# Fitting a helical minibinder to a DUF2846 protein, swap by swap

How does a binder hold on to a surface made mostly of loops? This site, on a DUF2846 domain-containing protein from Shewanella, mixed greasy side chains with glycines and exposed backbone, with a few charges nearby. Nonpolar groups generally benefit from being covered, while backbone amides pay a price for losing water unless they find another hydrogen-bond partner.

The target sequence: MGKFIPKSGAESRIYVYRNSFAGQALKKNIYINGNLIGESANKVYFYKEVDPGEQKLSTESEFSENDLTVKTEGGKNYFFEQYIKMGVFVGGAGLKAVSDTEGMKNVQECKLAK

The starting minibinder, 69 residues long: SPEIEKLFRQLETLKKYVVKHYRNVVKAYRNAKAGKPKGEKILKDAIEYYNASLADFDAQYDKLMKALQ

Every structure here was computed, and every verdict on binding was a prediction drawn from a modeled interface, not a measurement.

At the start, the binder's first helix ran from target F21 to the target loop spanning M86 to F89. Its second helix met target A22, L26, F63 and G91, among others. Each round made one or two swaps in the running best and was judged against it.

## Round 1: K20F and A55F

The K20F and A55F variant was predicted to bind more strongly, and it became the running best. On helix 1, K20 had rested against target G87 and V88, and phenylalanine kept both while reaching F89. On helix 2, A55 had lacked a steady partner, whereas F55 met target Q24 and A25.

The rings plausibly buried enough extra surface to outweigh losses elsewhere, including binder K41's salt bridge to target E62. Neither swap could be credited alone.

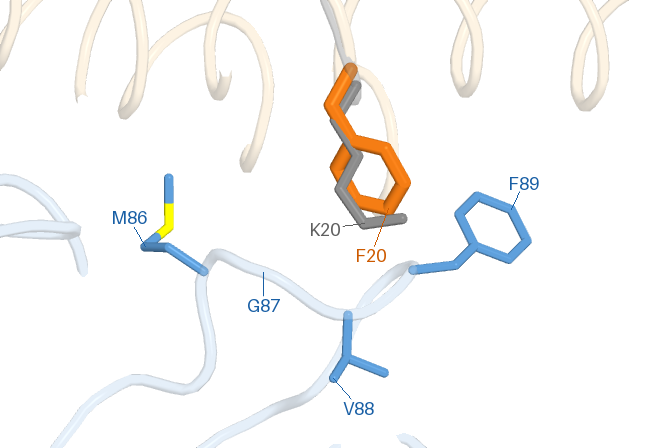
K20F, with the old side chain in gray, the new one in orange, and target M86, G87, V88 and F89 in blue. Only one of the repeated predictions is pictured each time, with dashes for its possible hydrogen bonds; only those that persist from model to model count as bonds in the text.

## Round 2: D45N

The D45N variant was a keeper, with better predicted binding. On helix 2, D45 had touched target V90 while holding its negative charge near target E62. Neutral asparagine lay against target F63 and G91 and hydrogen-bonded to the G91 backbone.

The likely benefit was that a side chain of nearly the same size removed the repulsion and supplied a hydrogen-bond donor. D45N joined the running best.

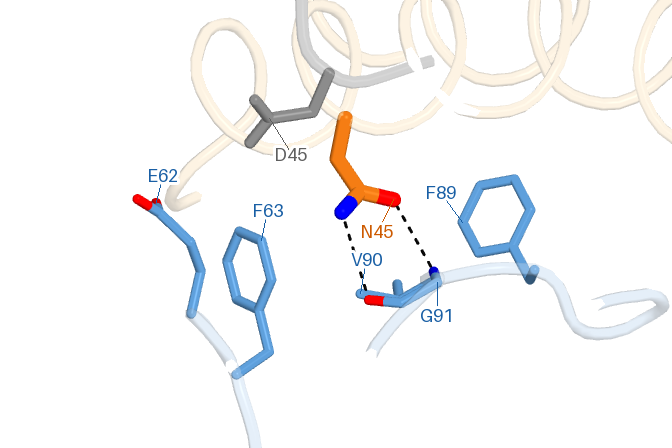
D45N beside target E62, F63, V90 and G91.

## Round 3: Y49N

The binder was changed by Y49N, and what followed was a large impairment in predicted binding. On helix 2, Y49 had nestled among target L26, M86, G91 and G92, with a hydrogen bond to the G92 backbone. Asparagine only grazed L26 and M86, and binder N45 lost its bond to target G91. A short polar group probably left this nonpolar patch poorly covered.

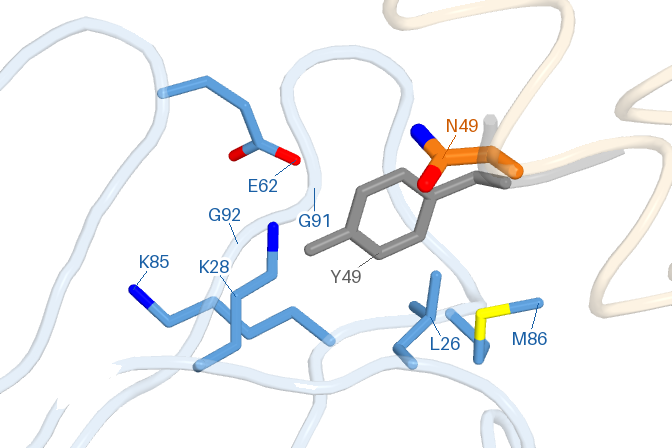
Y49N among target L26, M86, G91 and G92.

## Round 4: Y17N and F20T

For predicted binding, Y17N with F20T was very harmful. On helix 1, Y17 had covered target A22, M86 and G87, and F20 had covered target G87 and V88. The variant could not be placed reliably, so its contacts were unknown. Trading both rings for small polar groups may have removed too much packing, though the blame could not be divided.

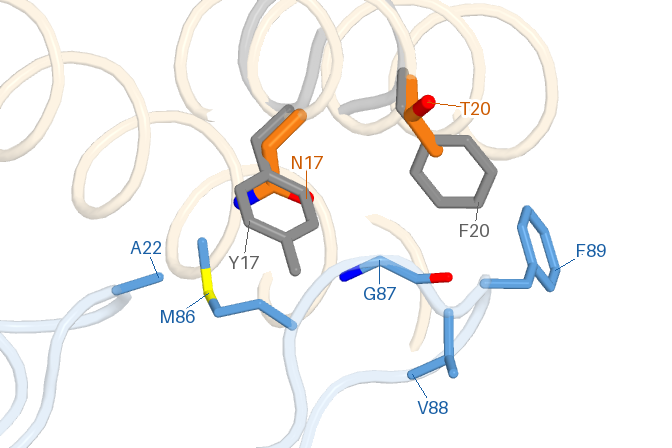
Y17N and F20T laid onto the earlier design's pose, near target A22, M86, G87 and V88.

## Round 5: Y49H

Under Y49H, the interface was expected to become weaker. Histidine retained tyrosine's contacts with target L26, M86 and G91, but neither touched nor hydrogen-bonded to G92. Keeping a ring may explain why it fared less badly than asparagine, although this ring was smaller and more polar than tyrosine's. The running best kept Y49.

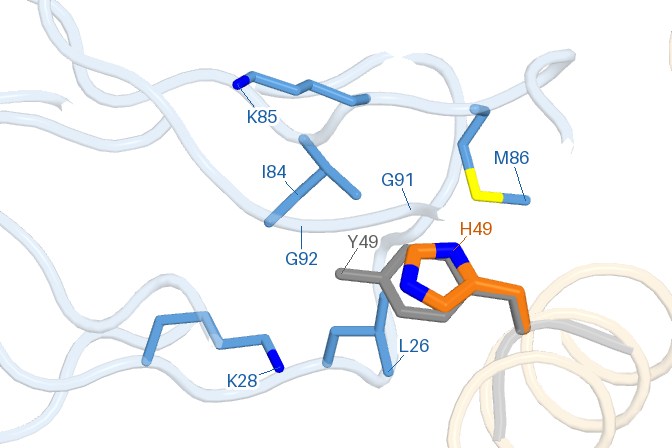
Y49H with target L26, M86, G91 and G92.

## Round 6: H21G and K38G

The effect of H21G and K38G on computed binding was strongly detrimental. Binder H21, on helix 1, had hydrogen-bonded to the backbone of target G87, and K38, in the binder's loop, had leaned on target F63. Neither glycine held a steady contact. Glycine can also destabilize a helix, which may have added to the cost. The pair was discarded.

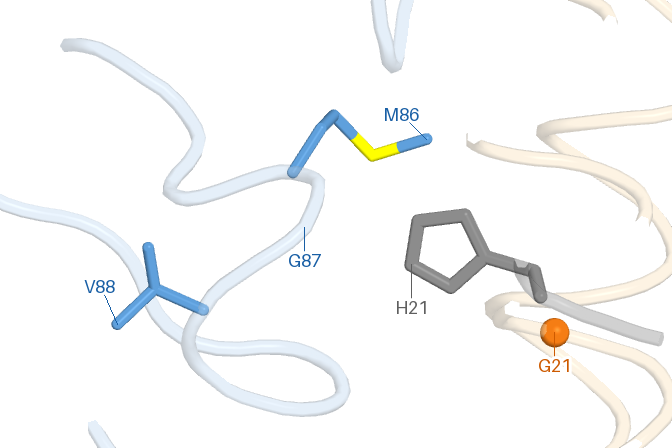
H21G opposite target M86, G87 and V88.

## Round 7: D56T

The D56T variant was predicted to bind far less strongly. On helix 2, D56 had touched target A22 and hydrogen-bonded to the backbone of G23 and Q24. No trustworthy arrangement emerged for the variant. A carboxylate is well suited to accepting bonds from backbone NH groups, and threonine's lone hydroxyl probably could not stand in.

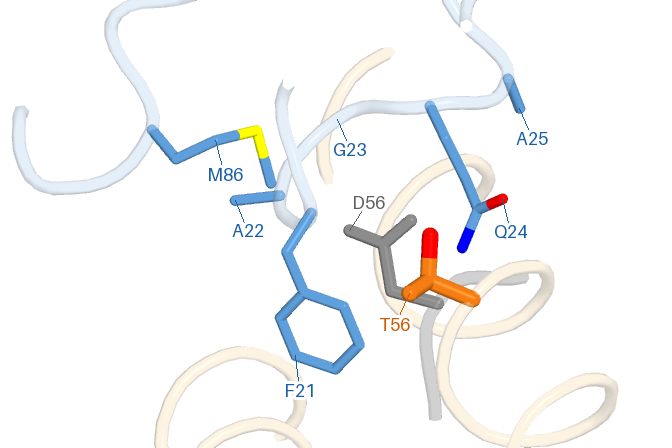
D56T next to target A22, G23 and Q24.

## Round 8: H21Y and F55W

The H21Y and F55W variant was one to drop, with worse predicted binding. Binder Y21 preserved the bond to target G87 and added contact with M86, while W55 met target Q24 and A25 as phenylalanine had.

Elsewhere, binder N45 and Y49 lost packing against target G91 and G92, respectively. The larger rings may have shifted the fit, but their separate effects were unknown.

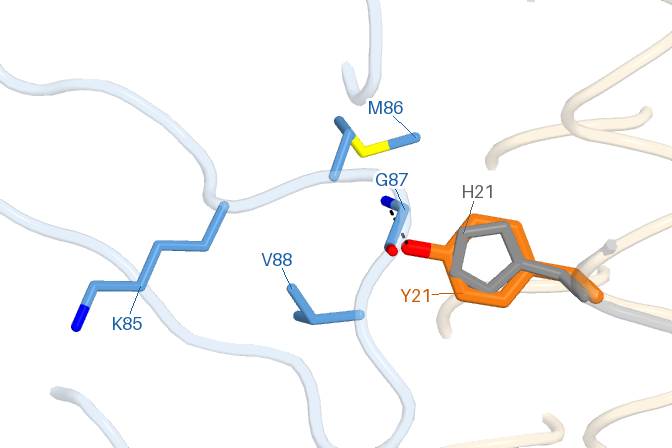
H21Y alongside target K85, M86, G87 and V88.

## Round 9: K38D

Changing the binder by K38D had essentially no net effect on predicted binding. The loop lysine's contact with target F63 disappeared, and aspartate found no lasting partner. That contact appeared dispensable, which hinted that round 6 had suffered from losing H21 or from glycine's flexibility. The running best kept K38.

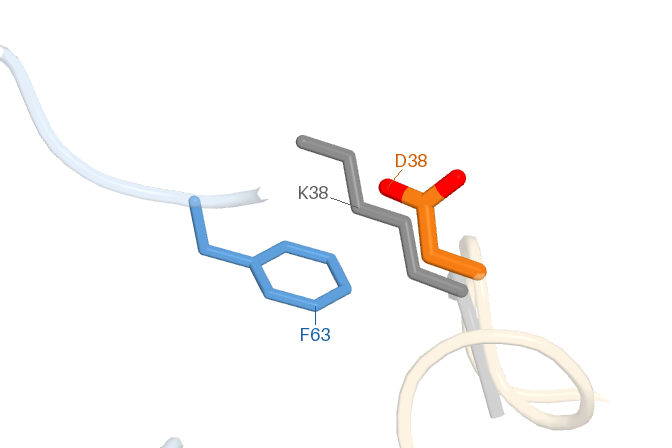
K38D and target F63.

## Round 10: S53M

For modeled binding, S53M was very harmful. On helix 2, S53 had only brushed target M86. Methionine pressed against both A22 and M86 of the target, and further contacts appeared elsewhere, so the contacts alone did not explain the result. One possibility was that the longer side chain crowded a tight space.

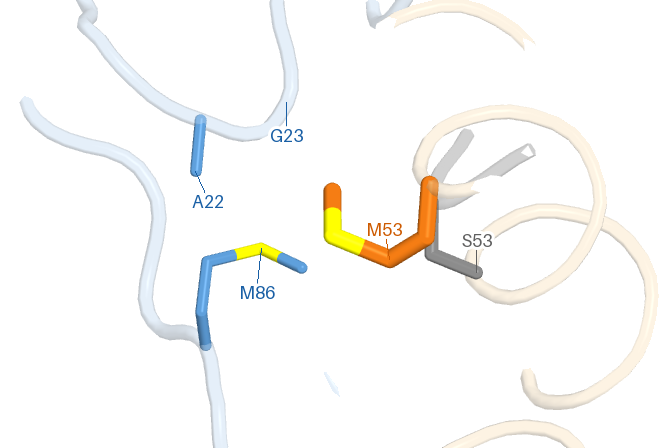
S53M facing target A22, G23 and M86.

## Round 11: L14F and D56M

Under L14F and D56M, the interface was predicted to become much weaker. Binder L14, on helix 1, had sat against target F21, while D56 had held the backbone of target G23 and Q24. The variant's position on the target was uncertain. Methionine could not supply aspartate's hydrogen bonds, a likely cause given round 7, but the bulkier F14 may also have contributed.

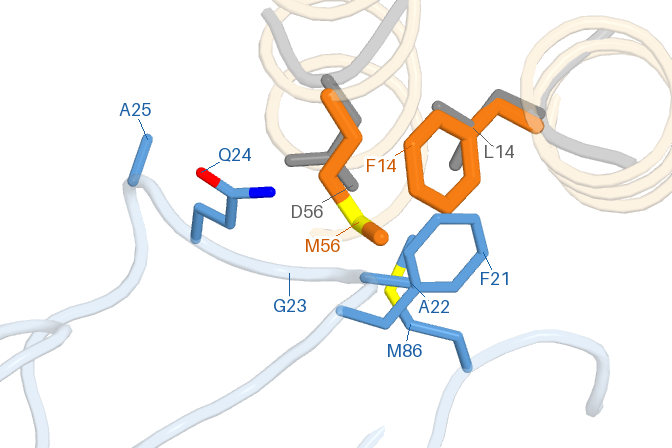
L14F and D56M superimposed on the earlier design's pose, with target F21, A22, G23 and Q24.

## Round 12: S53R

The predicted effect of S53R on binding was severely detrimental. Serine had made only glancing contact with target M86, and with arginine there was no dependable model of the complex. Since both neutral methionine and charged arginine had fared badly here, size seemed a likelier common problem than charge.

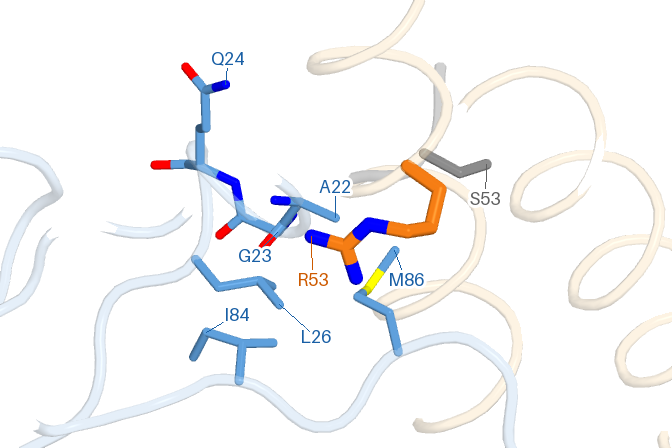
S53R laid onto the earlier design's pose, amid target A22, L26, I84 and M86.

## Round 13: Y49T

The Y49T variant was expected to bind less strongly. Of tyrosine's partners on the target, threonine retained only M86, and binder N45 also lost its packing against target F63 and G91. A short, branched side chain apparently could not span the patch that the ring had covered.

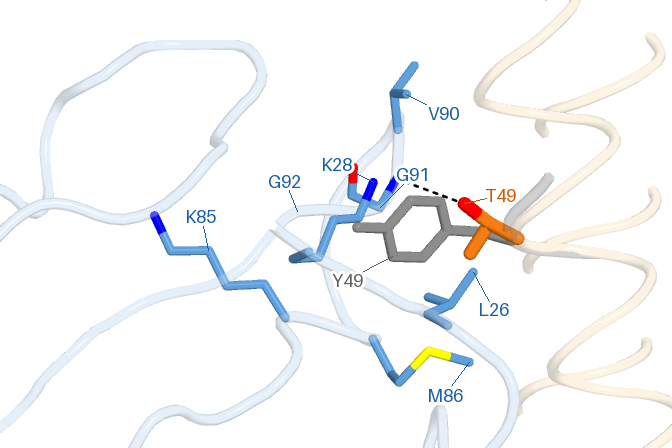
Y49T near target L26, M86, G91 and G92.

## Round 14: N45H

The N45H variant was dropped for worse computed binding. Histidine kept asparagine's contact with target F63 and its bond to the G91 backbone, but leaned on E62 and V90 in place of G91.

On helix 1, binder N24 lost its bond to target V88, and H21 switched its bond from target G87 to M86. The larger side chain may have disturbed how that loop sat.

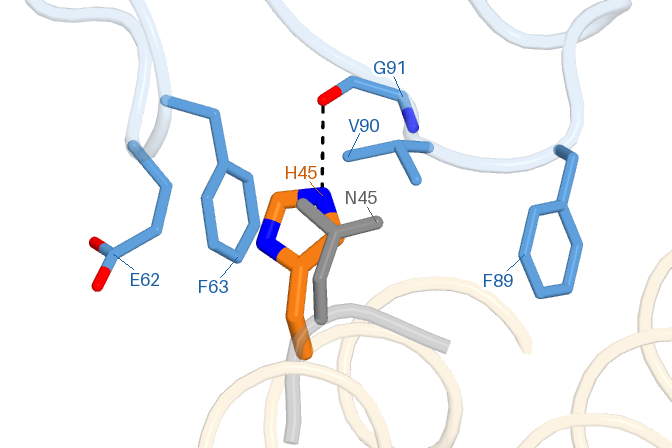
N45H with target E62, F63, V90 and G91.

## Round 15: S53W

The binder was changed by S53W, and predicted binding was greatly impaired. In place of serine's light touch on target M86 came the largest side chain available, and the variant could not be positioned with confidence. This strengthened the inference that position 53 had little room.

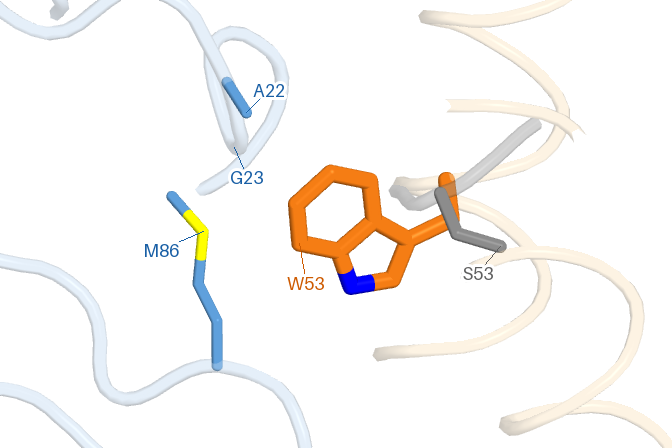
S53W overlaid on the earlier design's pose, by target A22, G23 and M86.

## Round 16: S53A

For predicted binding, S53A was largely inconsequential. Alanine skimmed target M86 much as serine had, with some reshuffling of helix 1 contacts. Serine's hydroxyl therefore seemed unnecessary, and small size was what the tolerated residues shared. With no clear gain, S53 stayed.

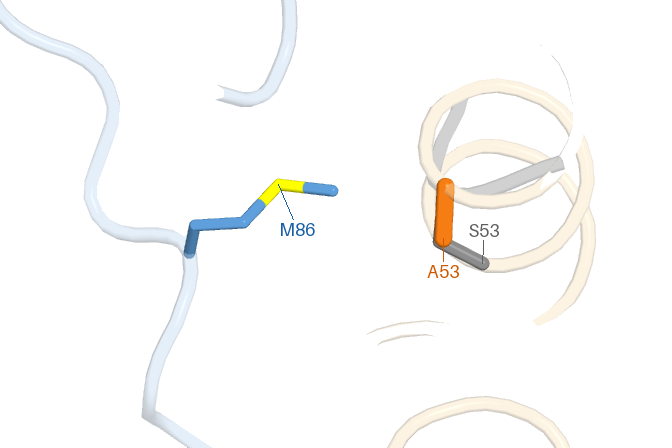
S53A beside target M86.

## Round 17: D56A

Under D56A, the modeled interface became far weaker. Alanine had no side-chain group to replace aspartate's bonds to target G23 and Q24, and no reliable bound structure emerged. Because a smaller residue had now failed too, loss of the carboxylate explained the results at position 56 better than crowding did.

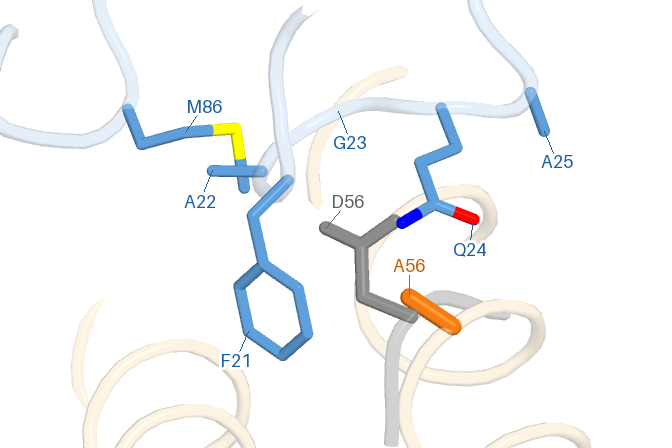
D56A opposite target A22, G23 and Q24.

## Round 18: Y49F

The effect of Y49F on predicted binding was favorable, and the swap entered the running best. Removing the hydroxyl cost the hydrogen bond to target G92, yet the ring still met target L26, M86, G91 and G92 and now reached I84. Binder A28 also gained contact with target F89.

Together with asparagine, histidine and threonine, this suggested that position 49 mainly needed a large hydrophobic ring. Tyrosine's hydrogen bond may not have repaid the cost of taking its hydroxyl out of water.

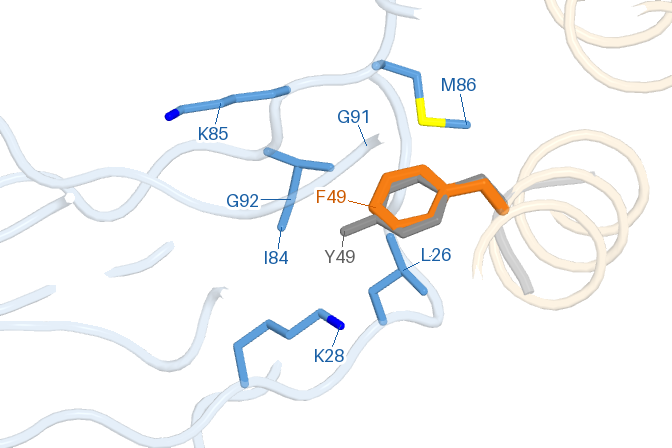
Y49F among target L26, I84, M86, G91 and G92.

## Round 19: Y17L

The Y17L variant was predicted to bind about as strongly as the running best. Binder Y17 had touched target A22 and M86, and leucine held on to M86 alone. Nonpolar contact with that methionine seemed sufficient without an aromatic ring. The swap was not carried forward.

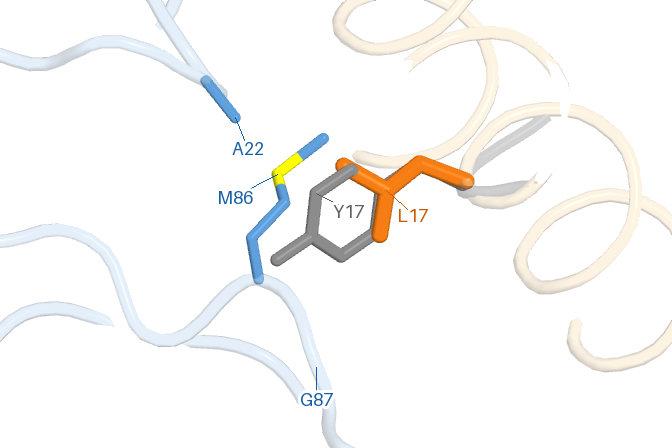
Y17L near target A22, M86 and G87.

## The final design: K20F, D45N, Y49F and A55F

The overall best came from round 18. Its predicted binding was far better than the starting design's, and its interface was modeled with confidence.

Its sequence: SPEIEKLFRQLETLKKYVVFHYRNVVKAYRNAKAGKPKGEKILKNAIEFYNASLFDFDAQYDKLMKALQ

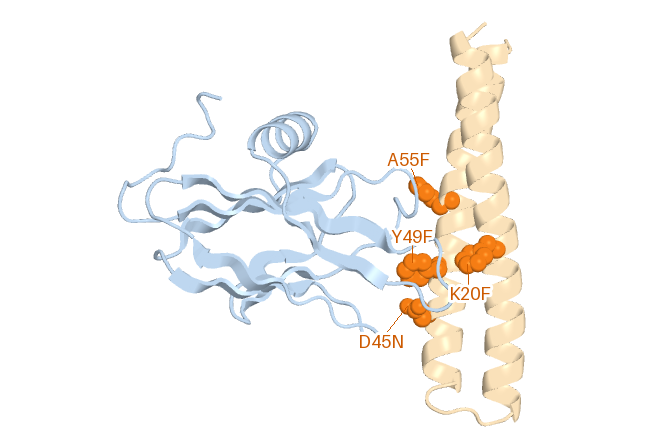
The whole final complex, with the target in pale blue, the binder in pale orange and the side chains changed from the start as orange spheres.

## What this target wants from a binder

The clearest preferences lay on binder helix 2. The predictions favored phenylalanine at 49, against the patch around target L26, I84 and M86, and aspartate at 56, bonded to the backbone of target G23 and Q24. At 45 they favored a compact, neutral asparagine that could bond to target G91. Position 53 did best when small, as serine or alanine.

On helix 1, they favored covering the target loop from M86 to F89, with tyrosine or leucine at 17, phenylalanine at 20, and hydrogen bonds from H21 and N24 to the loop's backbone. Support for F20 and H21, like that for F55 on helix 2, came only from paired swaps, and N24 was never varied.

The predictions argued against a negative charge at 45, smaller polar residues at 49, bulk at 53 and giving up the carboxylate at 56, even where a swap brought more of the binder into contact with the target.